Shaping a nanobody against a PemK/MazF family toxin

Let us begin with a phenylalanine on one of the target's helices, where side chains from all three loops of our nanobody meet. The target is a PemK/MazF family toxin from a type II toxin-antitoxin system of Fusobacteriales.

Target sequence: MTYDILGVYLVDFKANNIGGEMSGKHYALILSELSKKDYTLLAAPITSKKAGKKYRGGFTIDCTKYQKNPTHKKAFVKIRKMREISKSRIYGDKIYDLDVKDKEQLQKVFQKFFSFLDELDDIQIKAEGTF

Starting nanobody: QVQLVETGGGLVQPGGSLKLSCAASGSTSSIFSMGWYRQAPGKQRELVATMYSFGGTNSEDSVKGRFTISRDNAKNTVYLQMNSLKPEDTAVYYCNAITVRGGFRRYWGQGTQVTVSS

Each effect we discuss is computed from a predicted structure; nothing is measured. Residues are numbered sequentially along each chain, not by an antibody scheme.

That phenylalanine is target F114, and the nanobody meets it with F32 from CDR1, Y52 from CDR2 and I98 from CDR3. It belongs to a hydrophobic surface that includes target L6, L42, M82, L106, F110 and F113. The site also has acidic residues, among them target D38, E84 and D118. Each variant is made from, and compared with, the best design so far, which we call the working design.

Variant 1. We first assess R106→H, in CDR3, and predicted binding is far weaker than for the working design. The arginine lies against target D118 and forms a salt bridge with it. Histidine is shorter and mostly uncharged, so it probably cannot keep that pairing, although the new complex is too uncertain to inspect. We keep the arginine.

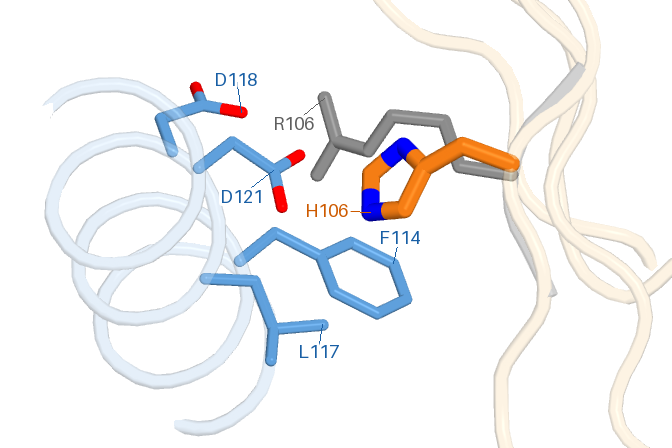
R106→H laid onto the earlier pose, with the old side chain gray, the new one orange, and target F114, L117, D118 and D121 blue. These views use one predicted model apiece and draw its polar contacts as dashes; the discussion ignores those that don't recur across predictions.

Variant 2. Computationally, the binder carrying S53→I/F104→H binds very unfavorably compared with the working design. In CDR2, S53 hydrogen-bonds to target S32 and the backbone of target L31; in CDR3, F104 rests on target M82 and F113. No reliable placement emerges for the variant. Losing the hydroxyl could matter, as could putting a polar ring on a greasy patch, and we cannot separate the two.

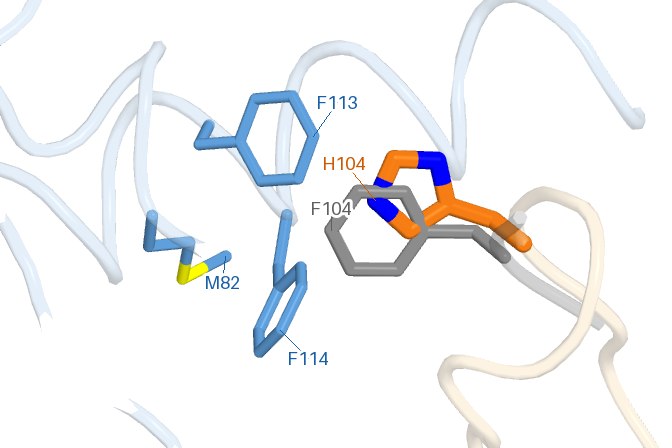
F104→H laid onto the earlier pose, beside target M82, F113 and F114.

Variant 3. Once Y52→F/S53→T is made in CDR2, the predicted interaction stays about as it is in the working design. Phenylalanine keeps the tyrosine's contacts with target F110 and F114 and adds target Q107. Threonine only grazes target L31 and S32, without the serine's hydrogen bonds. Either those bonds and the tyrosine hydroxyl contribute little, or the replacements offset each other. Neither is carried forward.

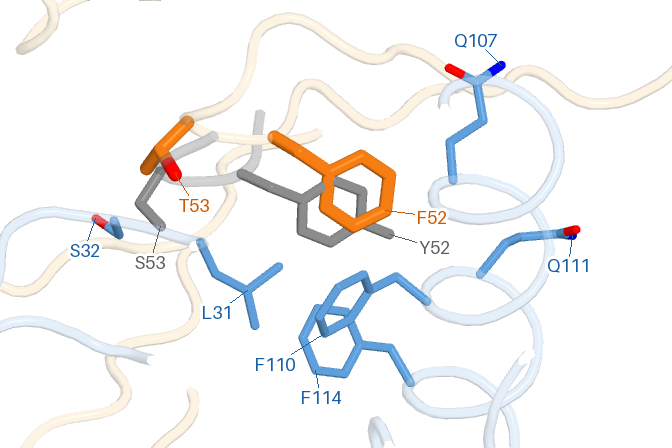
Y52→F/S53→T with target L31, S32, Q107, F110, Q111 and F114.

Variant 4. The R106→L variant's predicted affinity sinks far below that of the working design. Leucine offers a hydrocarbon surface but cannot replace the salt bridge to target D118, and the binder's position becomes uncertain. Taken with the histidine result, this suggests that the position needs arginine's charge, its reach, or both.

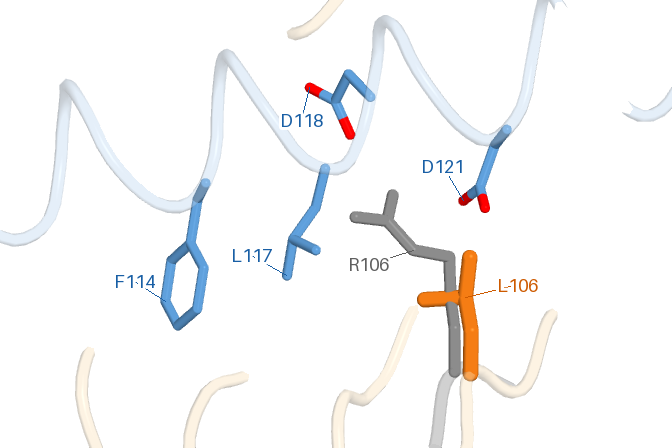
R106→L superimposed on the earlier pose, near target F114, L117, D118 and D121.

Variant 5. For this binder, S33→A, in CDR1, is predicted to help binding. Serine and alanine each make only glancing contact with target F114, so the contacts do not explain the gain. Perhaps a methyl group suits the edge of an aromatic patch better than a hydroxyl does. A33 enters the working design.

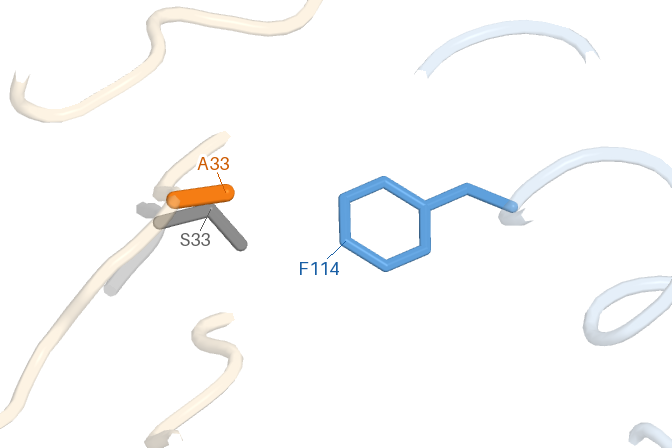
S33→A next to target F114.

Variant 6. We next assess T99→S, in CDR3, and the variant is predicted to bind more strongly than the working design. Neither residue holds a lasting contact with the target, but the binder shifts. Its S29 trades a hydrogen bond to the backbone of target L34 for bonds to target T40 and E84, while its F32 leaves target L42 and F114 for target M82. The effect seems indirect, possibly through the shape of the loop. We carry S99 forward alongside A33.

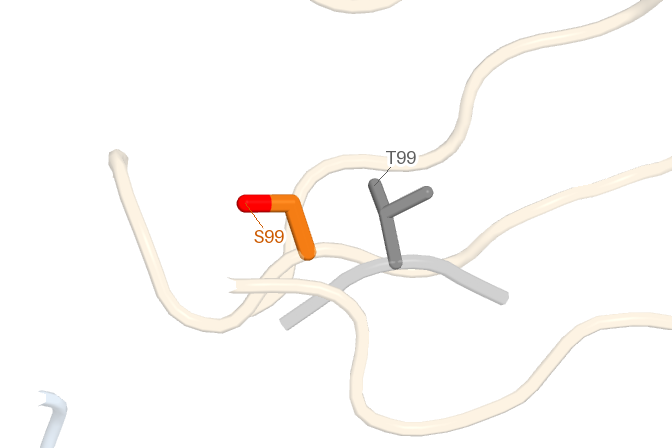
T99→S, with no target residue near enough to be drawn.

Variant 7. In the computation, the binder carrying F104→K binds much less favorably than the working design. The phenylalanine now nestles against target M82, F113 and L117, all nonpolar. With lysine there is no trustworthy arrangement to examine, but burying a charge among those side chains is likely to be costly. F104 stays.

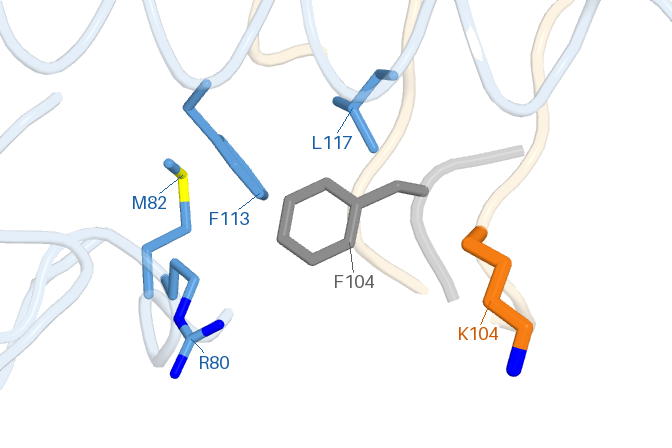
F104→K laid onto the earlier pose, with target R80, M82, F113 and L117.

Variant 8. Once I31→P/S53→R is made, the modelled interaction is severely undermined. Beforehand, I31 in CDR1 just brushes target L42, and S53 hydrogen-bonds to the backbone of target L31; afterwards, the contacts cannot be assigned with confidence. Proline may distort CDR1, or arginine may be too large for the serine's place. We keep neither.

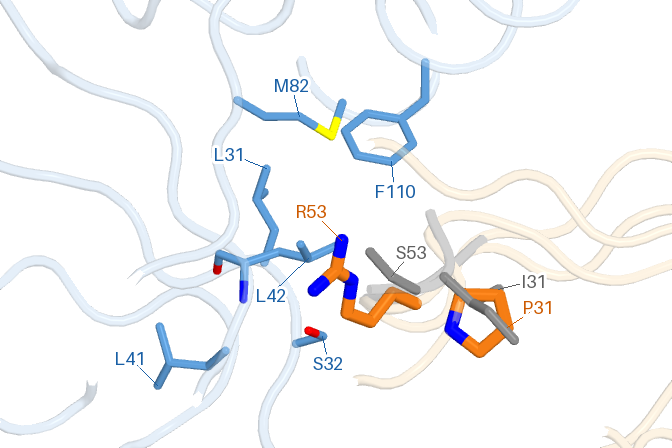
I31→P/S53→R overlaid on the earlier pose, among target L31, S32, L42, M82 and F110.

Variant 9. The Y52→R/R101→M variant's affinity is expected to fall far below that of the working design. Y52 lies along the target helix, against Q107, F110, Q111 and F114, while R101 in CDR3 forms a salt bridge with target E84. The variant has no dependable pose. It brings a charge to an aromatic surface and removes one beside an acid, and either mismatch could account for the loss.

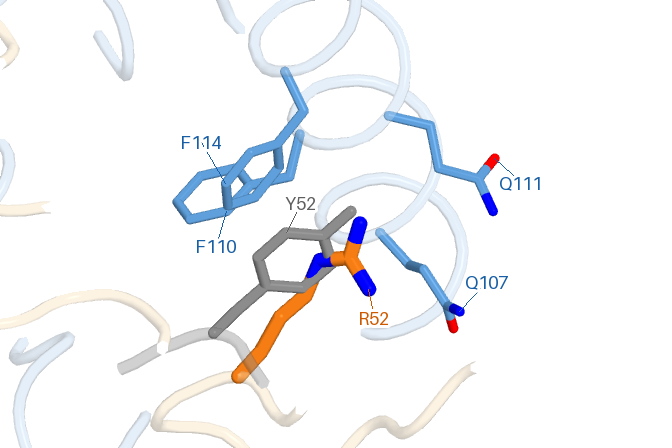
Y52→R with target Q107, F110, Q111 and F114.

Variant 10. For this binder, F32→R greatly hinders predicted binding. In the working design this CDR1 ring sits among target M82, F110, F113 and L117, in the middle of the hydrophobic surface. Where the arginine variant docks is unclear. A long, charged side chain would presumably have to shed water here with little in return, so the working design stands.

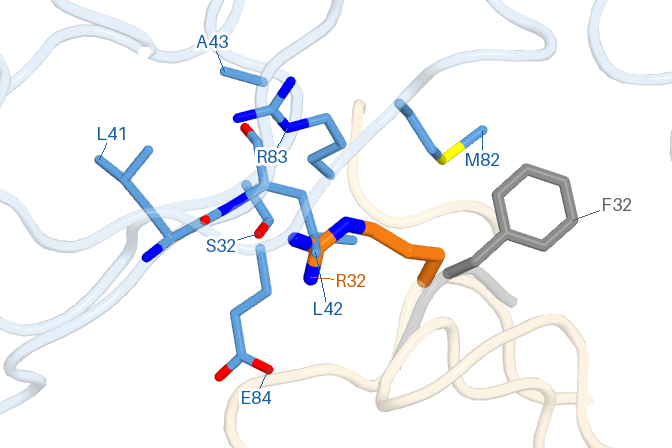
F32→R laid onto the earlier pose, near target S32, L42, M82, R83 and E84.

Variant 11. When we assess F54→Q/F104→L, computed binding is far weaker than for the working design. F54, in CDR2, presses against target L6, L106 and F110, and its backbone hydrogen-bonds to that of target L31. F104 covers target M82, F113 and L117. With both rings gone, no convincing complex is found. Glutamine's polarity and leucine's smaller surface are both plausible causes.

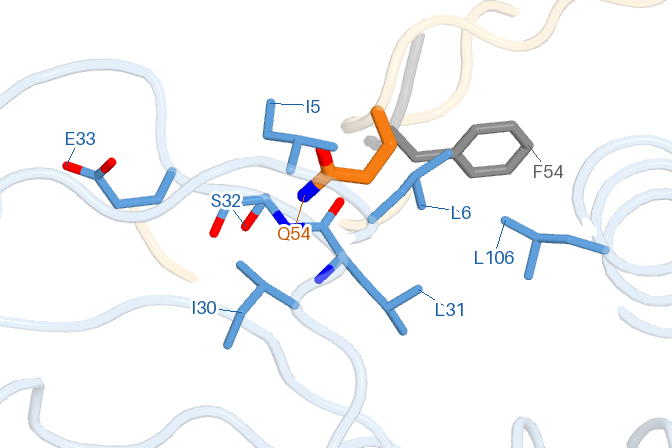
F54→Q superimposed on the earlier pose, with target I5, L6, L31 and L106.

Variant 12. Computationally, the binder carrying I31→F binds unfavorably compared with the working design, a clear loss though a milder one. Isoleucine skims target L42, whereas phenylalanine finds no stable partner. The binder moves: its F32 returns from target M82 to target L42 and F114, and its S29 loses the hydrogen bonds to target T40 and E84. This undoes contact changes seen with T99→S, which may explain the decline.

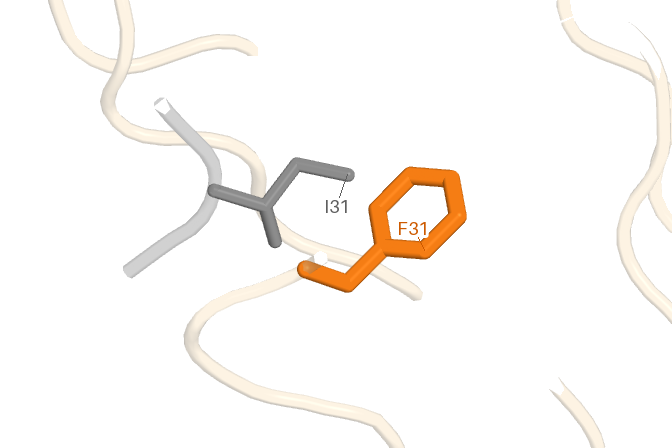
I31→F, with no target residue close enough to appear.

Variant 13. Once F54→L is made, the predicted interaction is sharply weakened. This time position 54 changes alone, and it remains hydrophobic, yet the binder can no longer be placed reliably. We may infer that the patch formed by target L6, L106 and F110 calls for the size or flat shape of the ring.

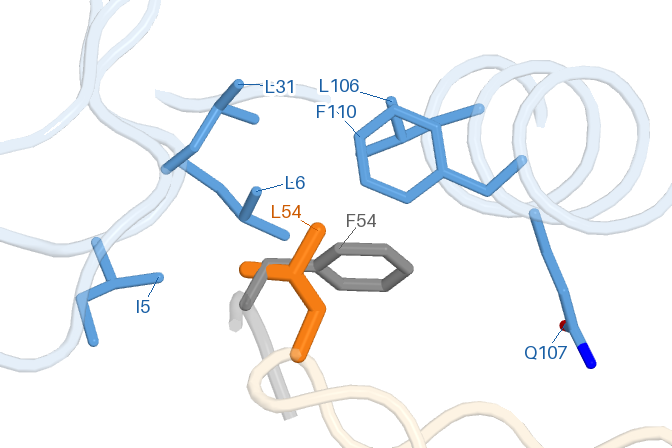
F54→L among target I5, L6, L31, L106, Q107 and F110.

Variant 14. The R101→K variant's computed affinity drops far below that of the working design. Lysine keeps the positive charge but hardly reaches target E84, and the salt bridge disappears. The pose also shifts, taking binder S29 away from target T40 and E84 and binder F32 away from target M82. Arginine's longer reach and broad guanidinium group probably help hold this polar corner together.

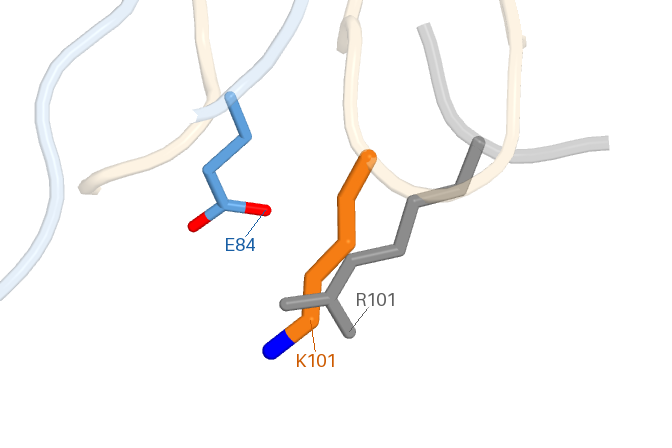
R101→K beside target E84.

Variant 15. For this binder, S29→K/S53→N is predicted to hinder binding badly. Asparagine preserves the hydrogen bond from position 53 to the backbone of target L31. In CDR1, lysine gives up the serine's bonds to target T40 and E84 and lies against target K36, a like charge. Binder F32 also loses target F113 and L117 while gaining F114. The contacts point toward position 29, but the paired replacement leaves that unproven.

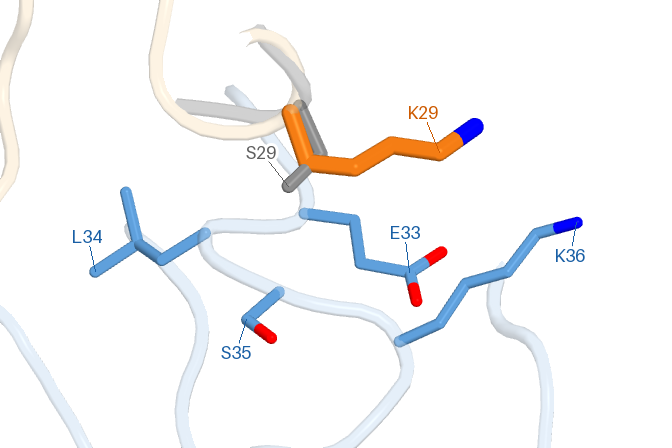
S29→K, with the old binder laid onto the new pose, near target E33, L34, S35 and K36.

Variant 16. Assessing S29→Q/Y52→I, we find much weaker predicted binding than for the working design. Glutamine hovers near target T40 and E84 without the serine's hydrogen bonds. Isoleucine retains target F110 but loses the tyrosine's contacts with target Q107, Q111 and F114, and the binder shifts. Both a polar anchor and aromatic packing are eroded, so either replacement could be responsible.

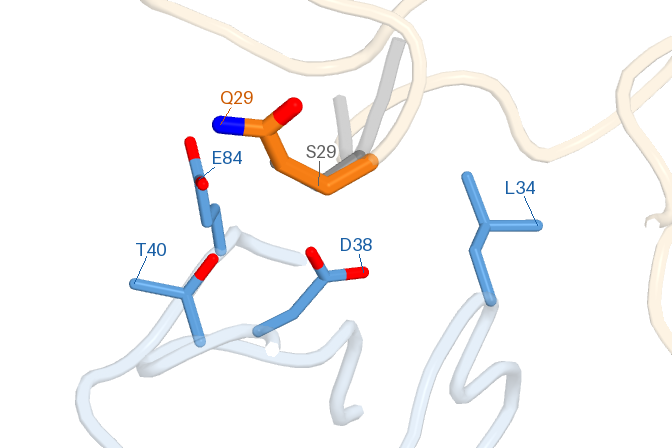
S29→Q with target L34, D38, T40 and E84.

Variant 17. Computationally, the binder carrying F32→A/S53→A binds favorably compared with the working design. A32 touches target F114 in place of the ring's contacts with target M82, F110, F113 and L117, and A53 lacks the serine's hydrogen bond to target L31. Those local losses do not explain a gain, but the binder also resettles. Its S29 gains a hydrogen bond to target D38, and its framework residues Y37 and Q44 meet target I123 and Q124, respectively. Smaller side chains may permit a better overall fit. We keep both replacements, without knowing which matters more.

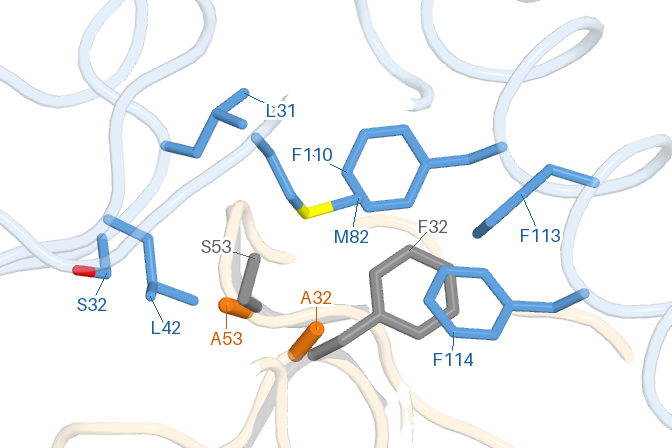
F32→A/S53→A with target L31, S32, L42, M82, F110, F113 and F114.

The best design overall therefore carries F32→A/S33→A/S53→A/T99→S. It is predicted to bind far better than the starting nanobody, and its interface is modelled with confidence.

Final nanobody: QVQLVETGGGLVQPGGSLKLSCAASGSTSSIAAMGWYRQAPGKQRELVATMYAFGGTNSEDSVKGRFTISRDNAKNTVYLQMNSLKPEDTAVYYCNAISVRGGFRRYWGQGTQVTVSS

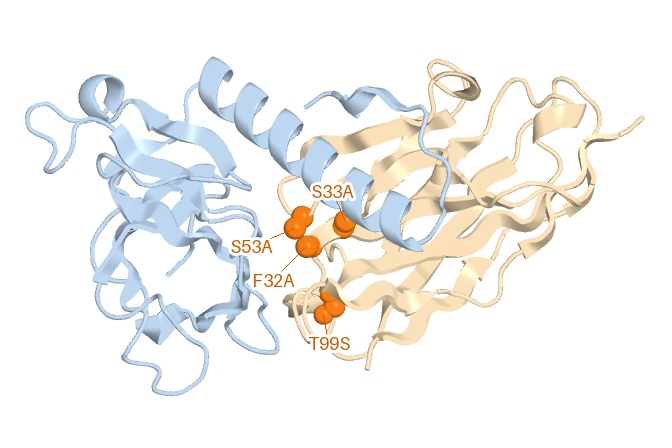
The whole final complex, with the target pale blue, the binder pale orange and the side chains that differ from the start as orange spheres.

So what does this target want from a binder? On its hydrophobic surface, the predictions favor aromatic rings: binder F54 against target L6, L31, L106 and F110; binder F104 against target M82, F113 and L117; and tyrosine, or perhaps phenylalanine, at binder position 52 against target F110 and F114. The case for a ring is clearest at 54, where even leucine falls far short. Binder I98 and V100 add nonpolar contact, though neither is varied here.

At the acidic residues, the predictions favor arginine, with binder R101 paired to target E84 and binder R106 to target D118 and D121. A serine at binder position 29 appears well suited to hydrogen bonding with target D38, T40 and E84.

Around these anchors, they favor small side chains: alanine at binder position 33, serine at 99, and alanines together at 32 and 53. Every predicted gain comes from making side chains smaller, even where that surrenders contacts. What the predictions discourage is placing charge on the hydrophobic surface, adding bulk at binder position 31, and exchanging an anchoring ring or arginine for something merely similar.